Interviewer: Which surface of the target does this binder cover?

Designer: It covers an exposed strand edge, the neighbouring helix and nearby loops of dynein light chain from Schistosomatidae. The structures and binding effects discussed here are a model's predictions, presumably sensible, but not measurements.

Interviewer: The target sequence is MPDDQTKIIMAYMPKDMENNAINWFTEAYSTYTTFKDMADYLKQKFDHIYGRNWQCVIGRDFESSITHLDNNLIYFYSKSLEILLFKTAY

The starting minibinder, our first parent sequence, is SNEGPGELVVVFDMPATEDPHEVALRMLERFRPGARYEFLDIEVEPVDPDTVQVAVHLRRLPPQ

This is the structural model for those sequences.
């Protein structure tokens, strides 16, 4: 059975936005099979709802703690993947 | 498809004139300073005349 437990590692955004990131990733995971398509889905959702310039990283075994602090950022584990979603300050 | 250990994809928009490889590494350096990556592939789609959407496929390399 895949691990479906979600663990938020770092979140600097409102709670409703945090919940949307997790929920839309869950939709992407159930819909698509590649990291690219999942990341694209999540980025496009955030761009449409919260404004442009979101970036999304999806992968396995990112490893190490992330030490940077930004507003408009979430980093979480879900479905045995690591997801980093953040907006540039431009 | 099943990406392997240490593999990641970075999806972002950028000016069409920039280098996707350099942009992805600059972004990743903010979050994992000093990490090294193997470049696997780039996918590029136009968004508008000045902007492209990019997916950069990488694998994290072990520390030296």
């Amino acid at each position: 059975m895949p691990d479906d437990q979600t663990k938020i590692i770092m979140a600097y955004m409102p709670k409703d936005m945090e919940n949307n990131a997790i929920n839309w990733f869950t939709e992407a995971y159930s819909t698509y099979t590649t990291f690219k398509d999942m990341a694209d889905y999540l980025k496009q959702k955030f761009d449409h709802i919260y404004g442009r310039n979101w970036q999304c990283v999806i992968g396995r075994d990112f490893e190490s703690s992330i030490t940077h602090l930004d507003n408009n950022l979430i980093y979480f584990y879900s479905k045995s993947l690591e997801i980093l979603l953040f907006k540039t300050a431009y | 498809s099943n990406e392997g250990p240490g593999e990641l994809v970075v999806v972002f928009d950028m000016p069409a004139t920039e280098d996707p490889h350099e942009v992805a590494l600059r972004m990743l350096e903010r979050f994992r300073p000093g990490a090294r990556y193997e470049f696997l592939d780039i996918e590029v789609e136009p968004v508008d005349p000045d902007t492209v959407q990019v997916a950069v496929h990488l694998r994290r390399l072990p520390p030296q």

How do they meet?

Designer: The binder's first strand pairs with the backbone of target Cys56, Ile58 and Arg60. Its helix lies near target Phe86, and its other strands face target Lys36 and Asp40.

Interviewer: The first step is Asp13Asn/Arg60Pro. Binder Asp13 forms a salt bridge with target Lys43, while binder Arg60 engages target Asp61, Phe62 and Glu63.

Designer: This is predicted to be severely damaging. Both replacements only graze the target. Losing their salt bridges probably matters, and proline may also disturb the binder's strand.

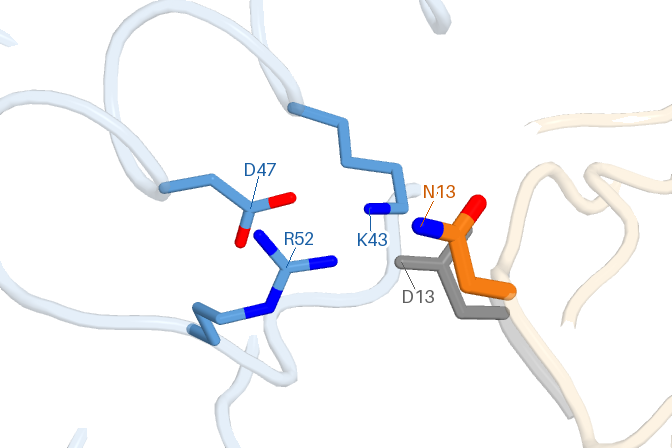
Asp13Asn near target Lys43, Asp47 and Arg52, with the old side chain gray, the new one orange and target residues blue. The close-ups each come from a single predicted structure, whose polar contacts are dashed; the discussion ignores those that don't recur across predictions.

Interviewer: What about Arg30Glu/Gln53Asn? Binder Arg30 meets target His68 and Asp70, and Gln53 hydrogen-bonds to target Asp40.

Designer: The pair is predicted to be tolerated, without gain, so the parent sequence stays. Both new residues make only faint contact, suggesting the old interactions are dispensable.

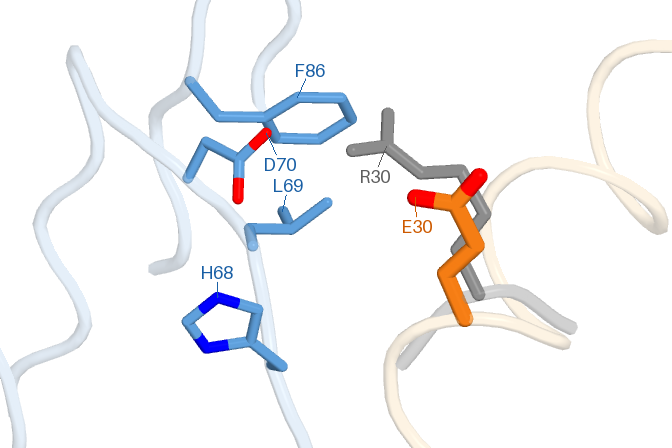
Arg30Glu beside target His68, Leu69, Asp70 and Phe86.

Interviewer: Next is Phe12Ile/Met27Glu. Both old residues touch target Gln55, and Met27 also reaches target Phe86.

Designer: It is inferior by the score. Ile12 keeps its contact, while Glu27 retains only Phe86. A charge against that aromatic ring may be costly, though either substitution could be responsible.

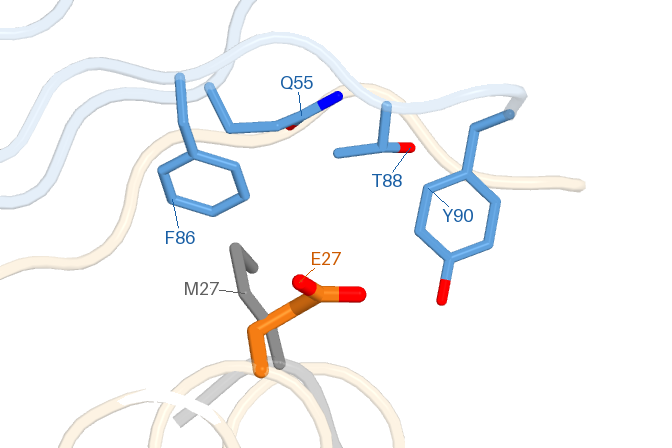
Met27Glu with target Gln55, Phe86, Thr88 and Tyr90.

Interviewer: And Glu3Pro/Phe12Ile? Binder Glu3 rests against target Phe35 and hydrogen-bonds to its backbone, while Phe12 touches target Gln55.

Designer: The prediction is that this is damaging. Pro3 still touches Phe35 and gains a backbone bond to target Arg60, but loses glutamate's hydrogen bond. That loss may hurt, as may Ile12, which is common to both this step and the previous one.

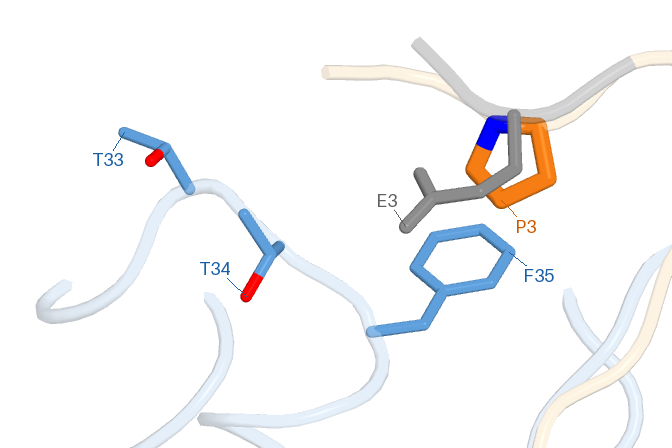
Glu3Pro near target Thr33, Thr34 and Phe35.

Interviewer: Now Val11Met/Met27Ile. Binder Val11 touches target Ala39 and pairs with target Cys56, and Met27 lies against target Gln55 and Phe86.

Designer: Superior by the score, this becomes the parent sequence. Met11 keeps the pairing and spreads across target Lys36, Ala39, Asp40 and Lys43, while Ile27 preserves the old contacts. The longer side chain plausibly fills space along the target helix, though its contribution isn't isolated.

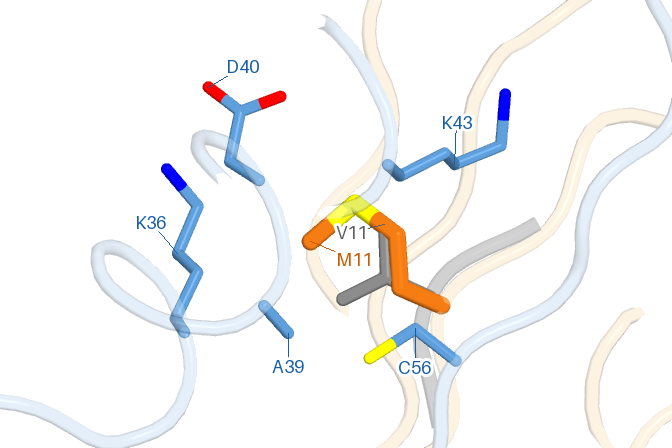
Val11Met with target Lys36, Ala39, Asp40, Lys43 and Cys56.

Interviewer: What happens with His21Leu/Phe31Val? Binder His21 has no lasting target contact, and Phe31 leans on target Ile66 and Leu84.

Designer: These are predicted to be advantageous, and both carry forward. Leu21 stays off the interface. Val31 nestles against target Phe62, Ser64 and Leu84, and its backbone bonds to target Ser64, Ser65 and Ile66. A smaller side chain probably lets the binder helix approach that loop.

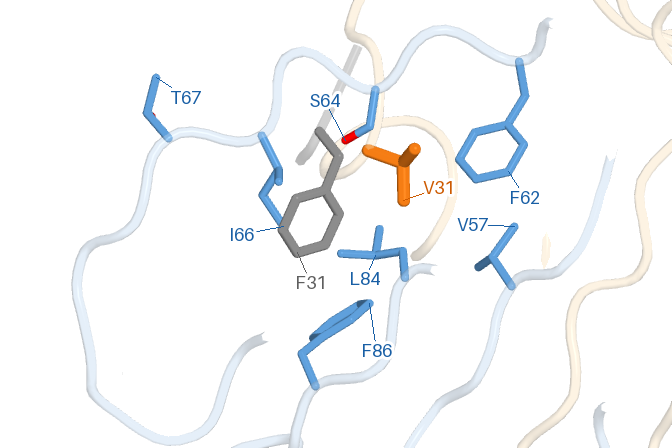
Phe31Val among target Val57, Phe62, Ser64, Ile66, Thr67, Leu84 and Phe86.

Interviewer: Then comes Glu7Leu/Arg32Lys. Binder Glu7 pairs through its backbone with target Arg60, and Arg32 contacts target Glu63, bonding to its backbone.

Designer: The score is essentially unchanged, and neither is kept. Leu7 maintains the pairing, which needs no particular side-chain group. Lys32 only skims the target loop, so arginine's bond appears optional.

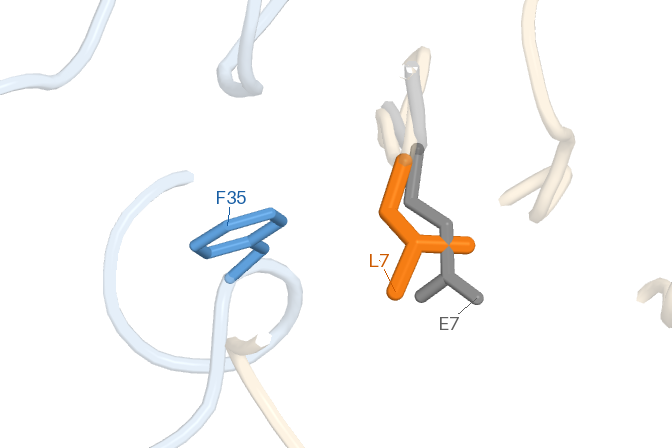
Glu7Leu near target Phe35.

Interviewer: How about Arg30Leu/Pro33Lys? Binder Arg30 now just brushes target Ile66, and Pro33 brushes target Ser65.

Designer: That pair is predicted to be damaging. Neither replacement holds a contact, but such faint losses explain little. Proline may help shape the turn after the binder helix.

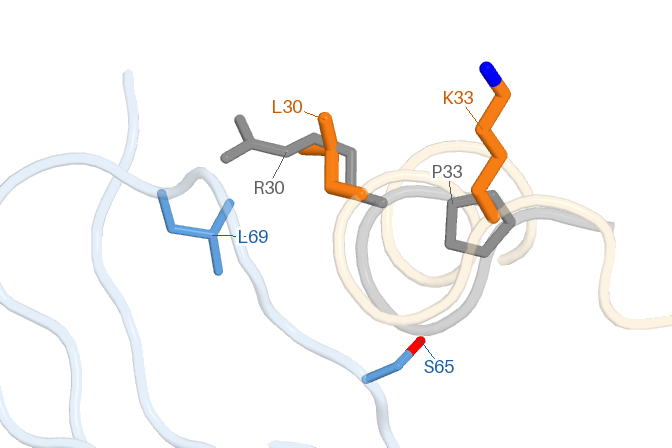
Arg30Leu/Pro33Lys beside target Ser65 and Leu69.

Interviewer: Consider Met11Val/Gln53Arg. Binder Met11 spans the target helix from Lys36 to Lys43, while Gln53 lightly touches target Asp40, Lys43 and Gln44.

Designer: It comes out level by the score, leaving the parent sequence in place. Val11 covers less, but Arg53 forms a salt bridge with Asp40 and a hydrogen bond with Gln44, despite nearing the positive Lys43. Gains and losses may cancel.

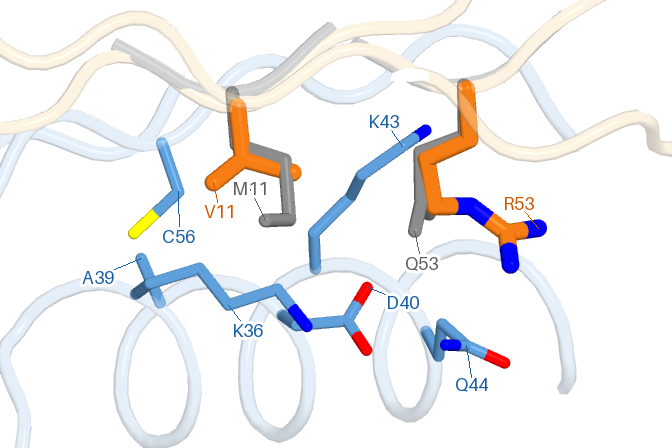
Met11Val/Gln53Arg with target Lys36, Ala39, Asp40, Lys43, Gln44 and Cys56.

Interviewer: And Gly6Asn/Val9Met? Binder Gly6 pairs with target Arg60. Val9 pairs with target Ile58 and touches target Phe35 and Lys36.

Designer: They are predicted to be tolerated, but aren't adopted. Asn6 loses its backbone bond, while Met9 reproduces valine's contacts. Position 9 seems to have room for a longer hydrophobic side chain.

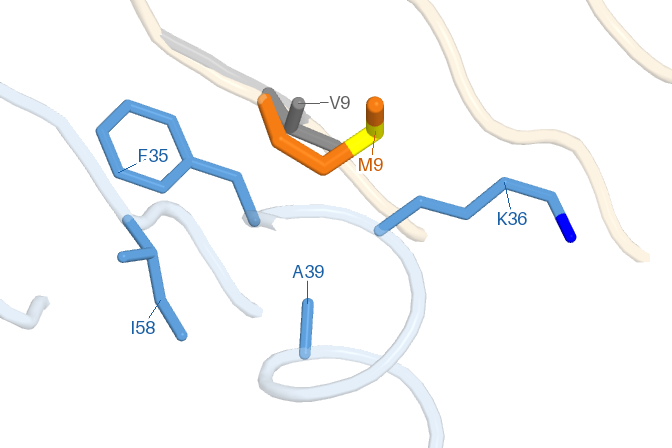
Val9Met among target Phe35, Lys36, Ala39 and Ile58.

Interviewer: What of Glu43Asp/Val54Ala? Binder Glu43 lies against target Lys36, and Val54 has no regular target contact.

Designer: The result is superior by the score and becomes the parent sequence. Asp43 still touches Lys36, Ala54 stays clear, and binder Gln53 regains its hydrogen bond to target Asp40. The binder's sheet may settle differently, but the contacts offer little explanation.

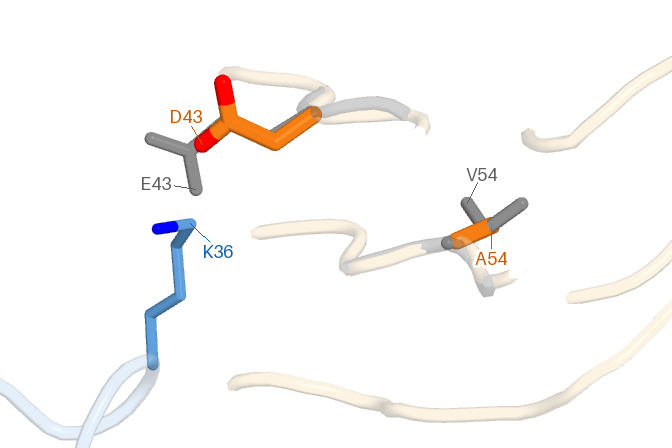
Glu43Asp/Val54Ala, shown with target Lys36.

Interviewer: Next, Glu3Val/Val23Leu. Binder Glu3 contacts target Thr34, Phe35 and Arg60, and Val23 touches target Tyr90.

Designer: The model predicts this to be damaging. Neither new residue keeps a stable contact, so the binder apparently loses holds at separate edges of the site.

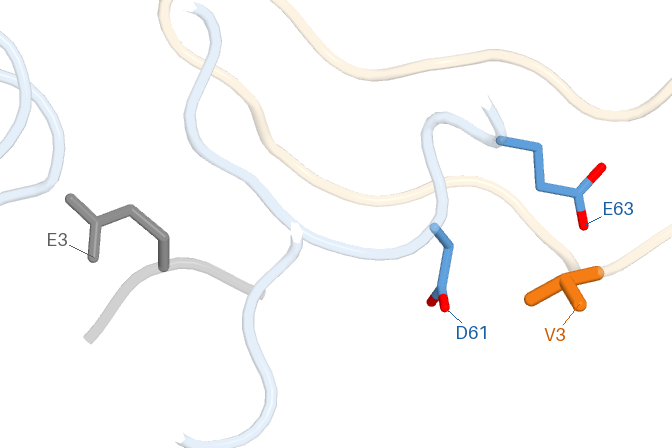
Glu3Val, with the old binder laid onto the new pose, near target Asp61 and Glu63.

Interviewer: And Glu3Leu/Val47Arg? Binder Glu3 has those same contacts, and Val47 grazes target Arg52.

Designer: This is inferior by the score. Leu3 touches target Phe35, Gly59 and Arg60 but lacks the hydrogen bond to Phe35, and binder Val9 loses its side-chain contacts. Arg47 sits near target Lys43 and Arg52, so repulsion may add to the cost.

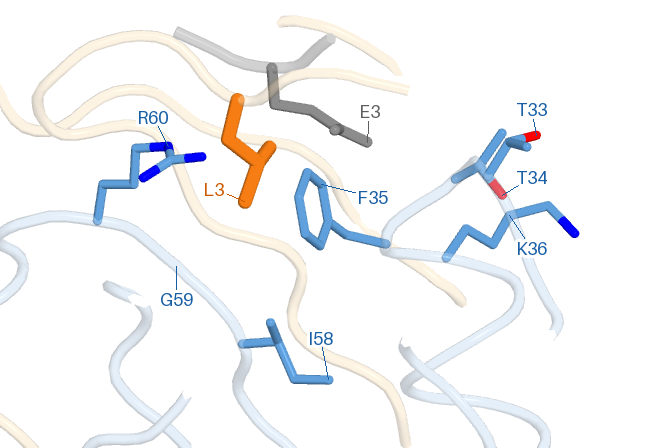
Glu3Leu with target Thr33, Thr34, Phe35, Lys36, Ile58, Gly59 and Arg60.

Interviewer: Now Arg30Gln/Arg32Gln. Binder Arg30 skims target Ile66, Leu69 and Thr88, while Arg32 bonds to the backbone of target Glu63.

Designer: Both together are predicted to be tolerated, with the parent sequence retained. Gln30 remains peripheral, and Gln32 hydrogen-bonds to target Ser65 instead. Neither position seems to need a positive charge.

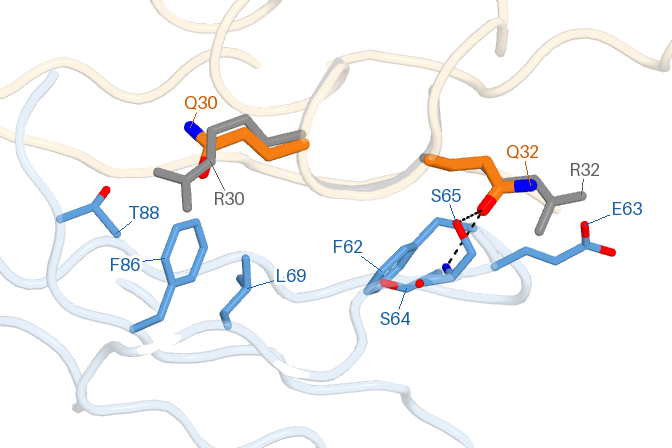
Arg30Gln/Arg32Gln near target Phe62, Glu63, Ser64, Ser65, Leu69, Phe86 and Thr88.

Interviewer: What about Asp13Glu/Arg30Glu? Binder Asp13 bridges target Lys43 and Arg52, close to target Asp47, and Arg30 makes those same light contacts.

Designer: The score shows no real change, so neither carries forward. Glu13 keeps the salt bridges, and Glu30 grazes target Ile66 and His68. At position 13, charge probably matters more than length.

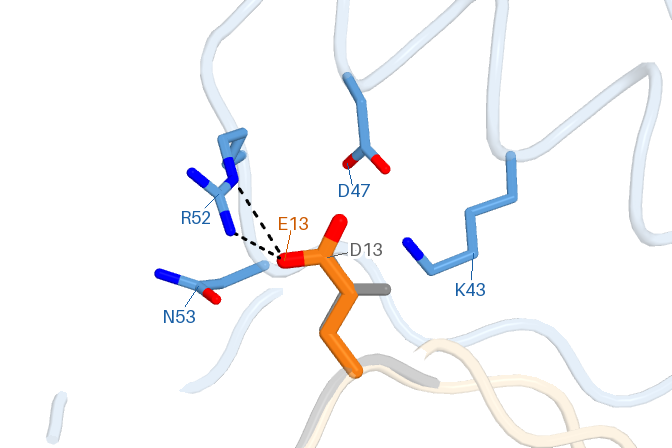
Asp13Glu with target Lys43, Asp47, Arg52 and Asn53.

Interviewer: Take Val9Ala/Val31Phe. Binder Val9 touches target Phe35 and Lys36, and Val31 fits against target Phe62, Ser64, Leu84 and Phe86, with backbone bonds to the loop.

Designer: It is far inferior by the score. Ala9 loses Lys36. Phe31 loses Phe62 and Ser64 and keeps its backbone bond only to target Ser65. This fits the idea that the ring holds the binder away, although alanine may share the blame.

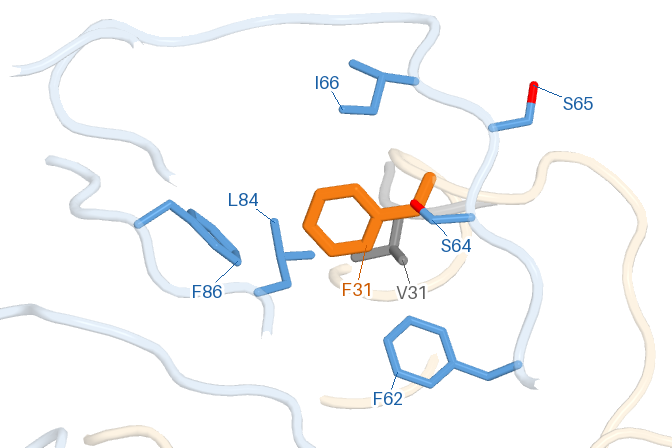
Val31Phe among target Phe62, Ser64, Ser65, Ile66, Leu84 and Phe86.

Interviewer: Then Leu8Glu/Arg32Asn. Binder Leu8 sits against target Val57 and Phe62, and Arg32 contacts target Glu63.

Designer: Here the change is predicted to be strongly damaging. Glu8 loses Val57, Asn32 shifts to target Ser65, and binder residues 3, 6 and 7 lose their backbone bonds to target Arg60. Since position 32 accepts other polar residues, the likelier cause is a charge in the hydrophobic patch loosening the strand.

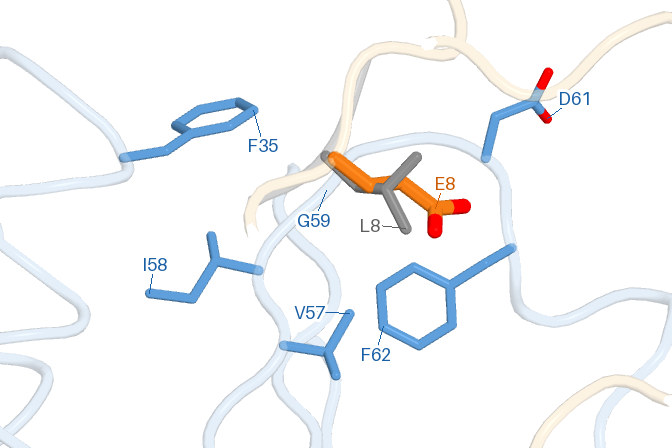
Leu8Glu with target Phe35, Val57, Ile58, Gly59, Asp61 and Phe62.

Interviewer: And Arg30Leu/Pro33Ala? Binder Arg30 brushes target Ile66, Leu69 and Thr88, and Pro33 brushes target Ser65.

Designer: The pair is inferior by the score. Leu30 gains contact with Leu69, while Ala33 has none. Leu30 never appears without the loss of Pro33, so an exposed hydrophobic residue and a looser turn are both possible causes.

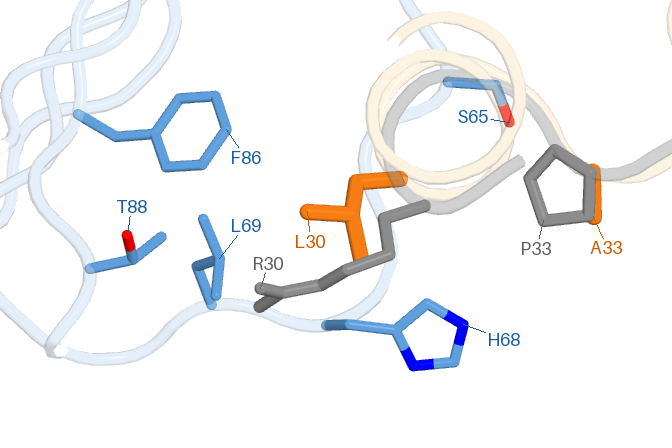
Arg30Leu/Pro33Ala near target Ser65, His68, Leu69, Phe86 and Thr88.

Interviewer: Which design is best overall?

Designer: The one carrying Val11Met/His21Leu/Met27Ile/Phe31Val/Glu43Asp/Val54Ala. It is far superior to the start by the score, and its predicted interface is confident. Its sequence is SNEGPGELVVMFDMPATEDPLEVALRILERVRPGARYEFLDIDVEPVDPDTVQAAVHLRRLPPQ

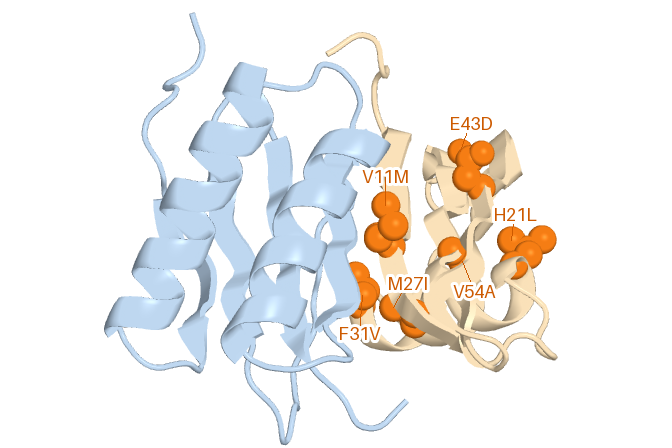
The final complex, with the target pale blue, the binder pale orange and side chains that differ from the start as orange spheres.

Interviewer: So what does this target want from a binder?

Designer: The predictions favor a strand paired with target Cys56, Ile58 and Arg60, carrying hydrophobic side chains: Leu8 against target Val57 and Phe62, valine or methionine at 9, and Met11 along the target helix. On the binder helix, they favor hydrophobic residues at 23 and 27 and a compact valine at 31, allowing backbone bonds to the target's Ser64 loop.

Around that core, they favor binder Glu3 bonding to target Phe35, an acid at 13 facing target Lys43 and Arg52, and binder Arg60 near target Glu63. Binder positions 30 and 32 accept various polar residues.

The evidence comes from paired substitutions, but it argues against acids at binder positions 8 and 27, a bulky ring at 31, a positive charge at 47, and replacing Pro33 while putting leucine at 30.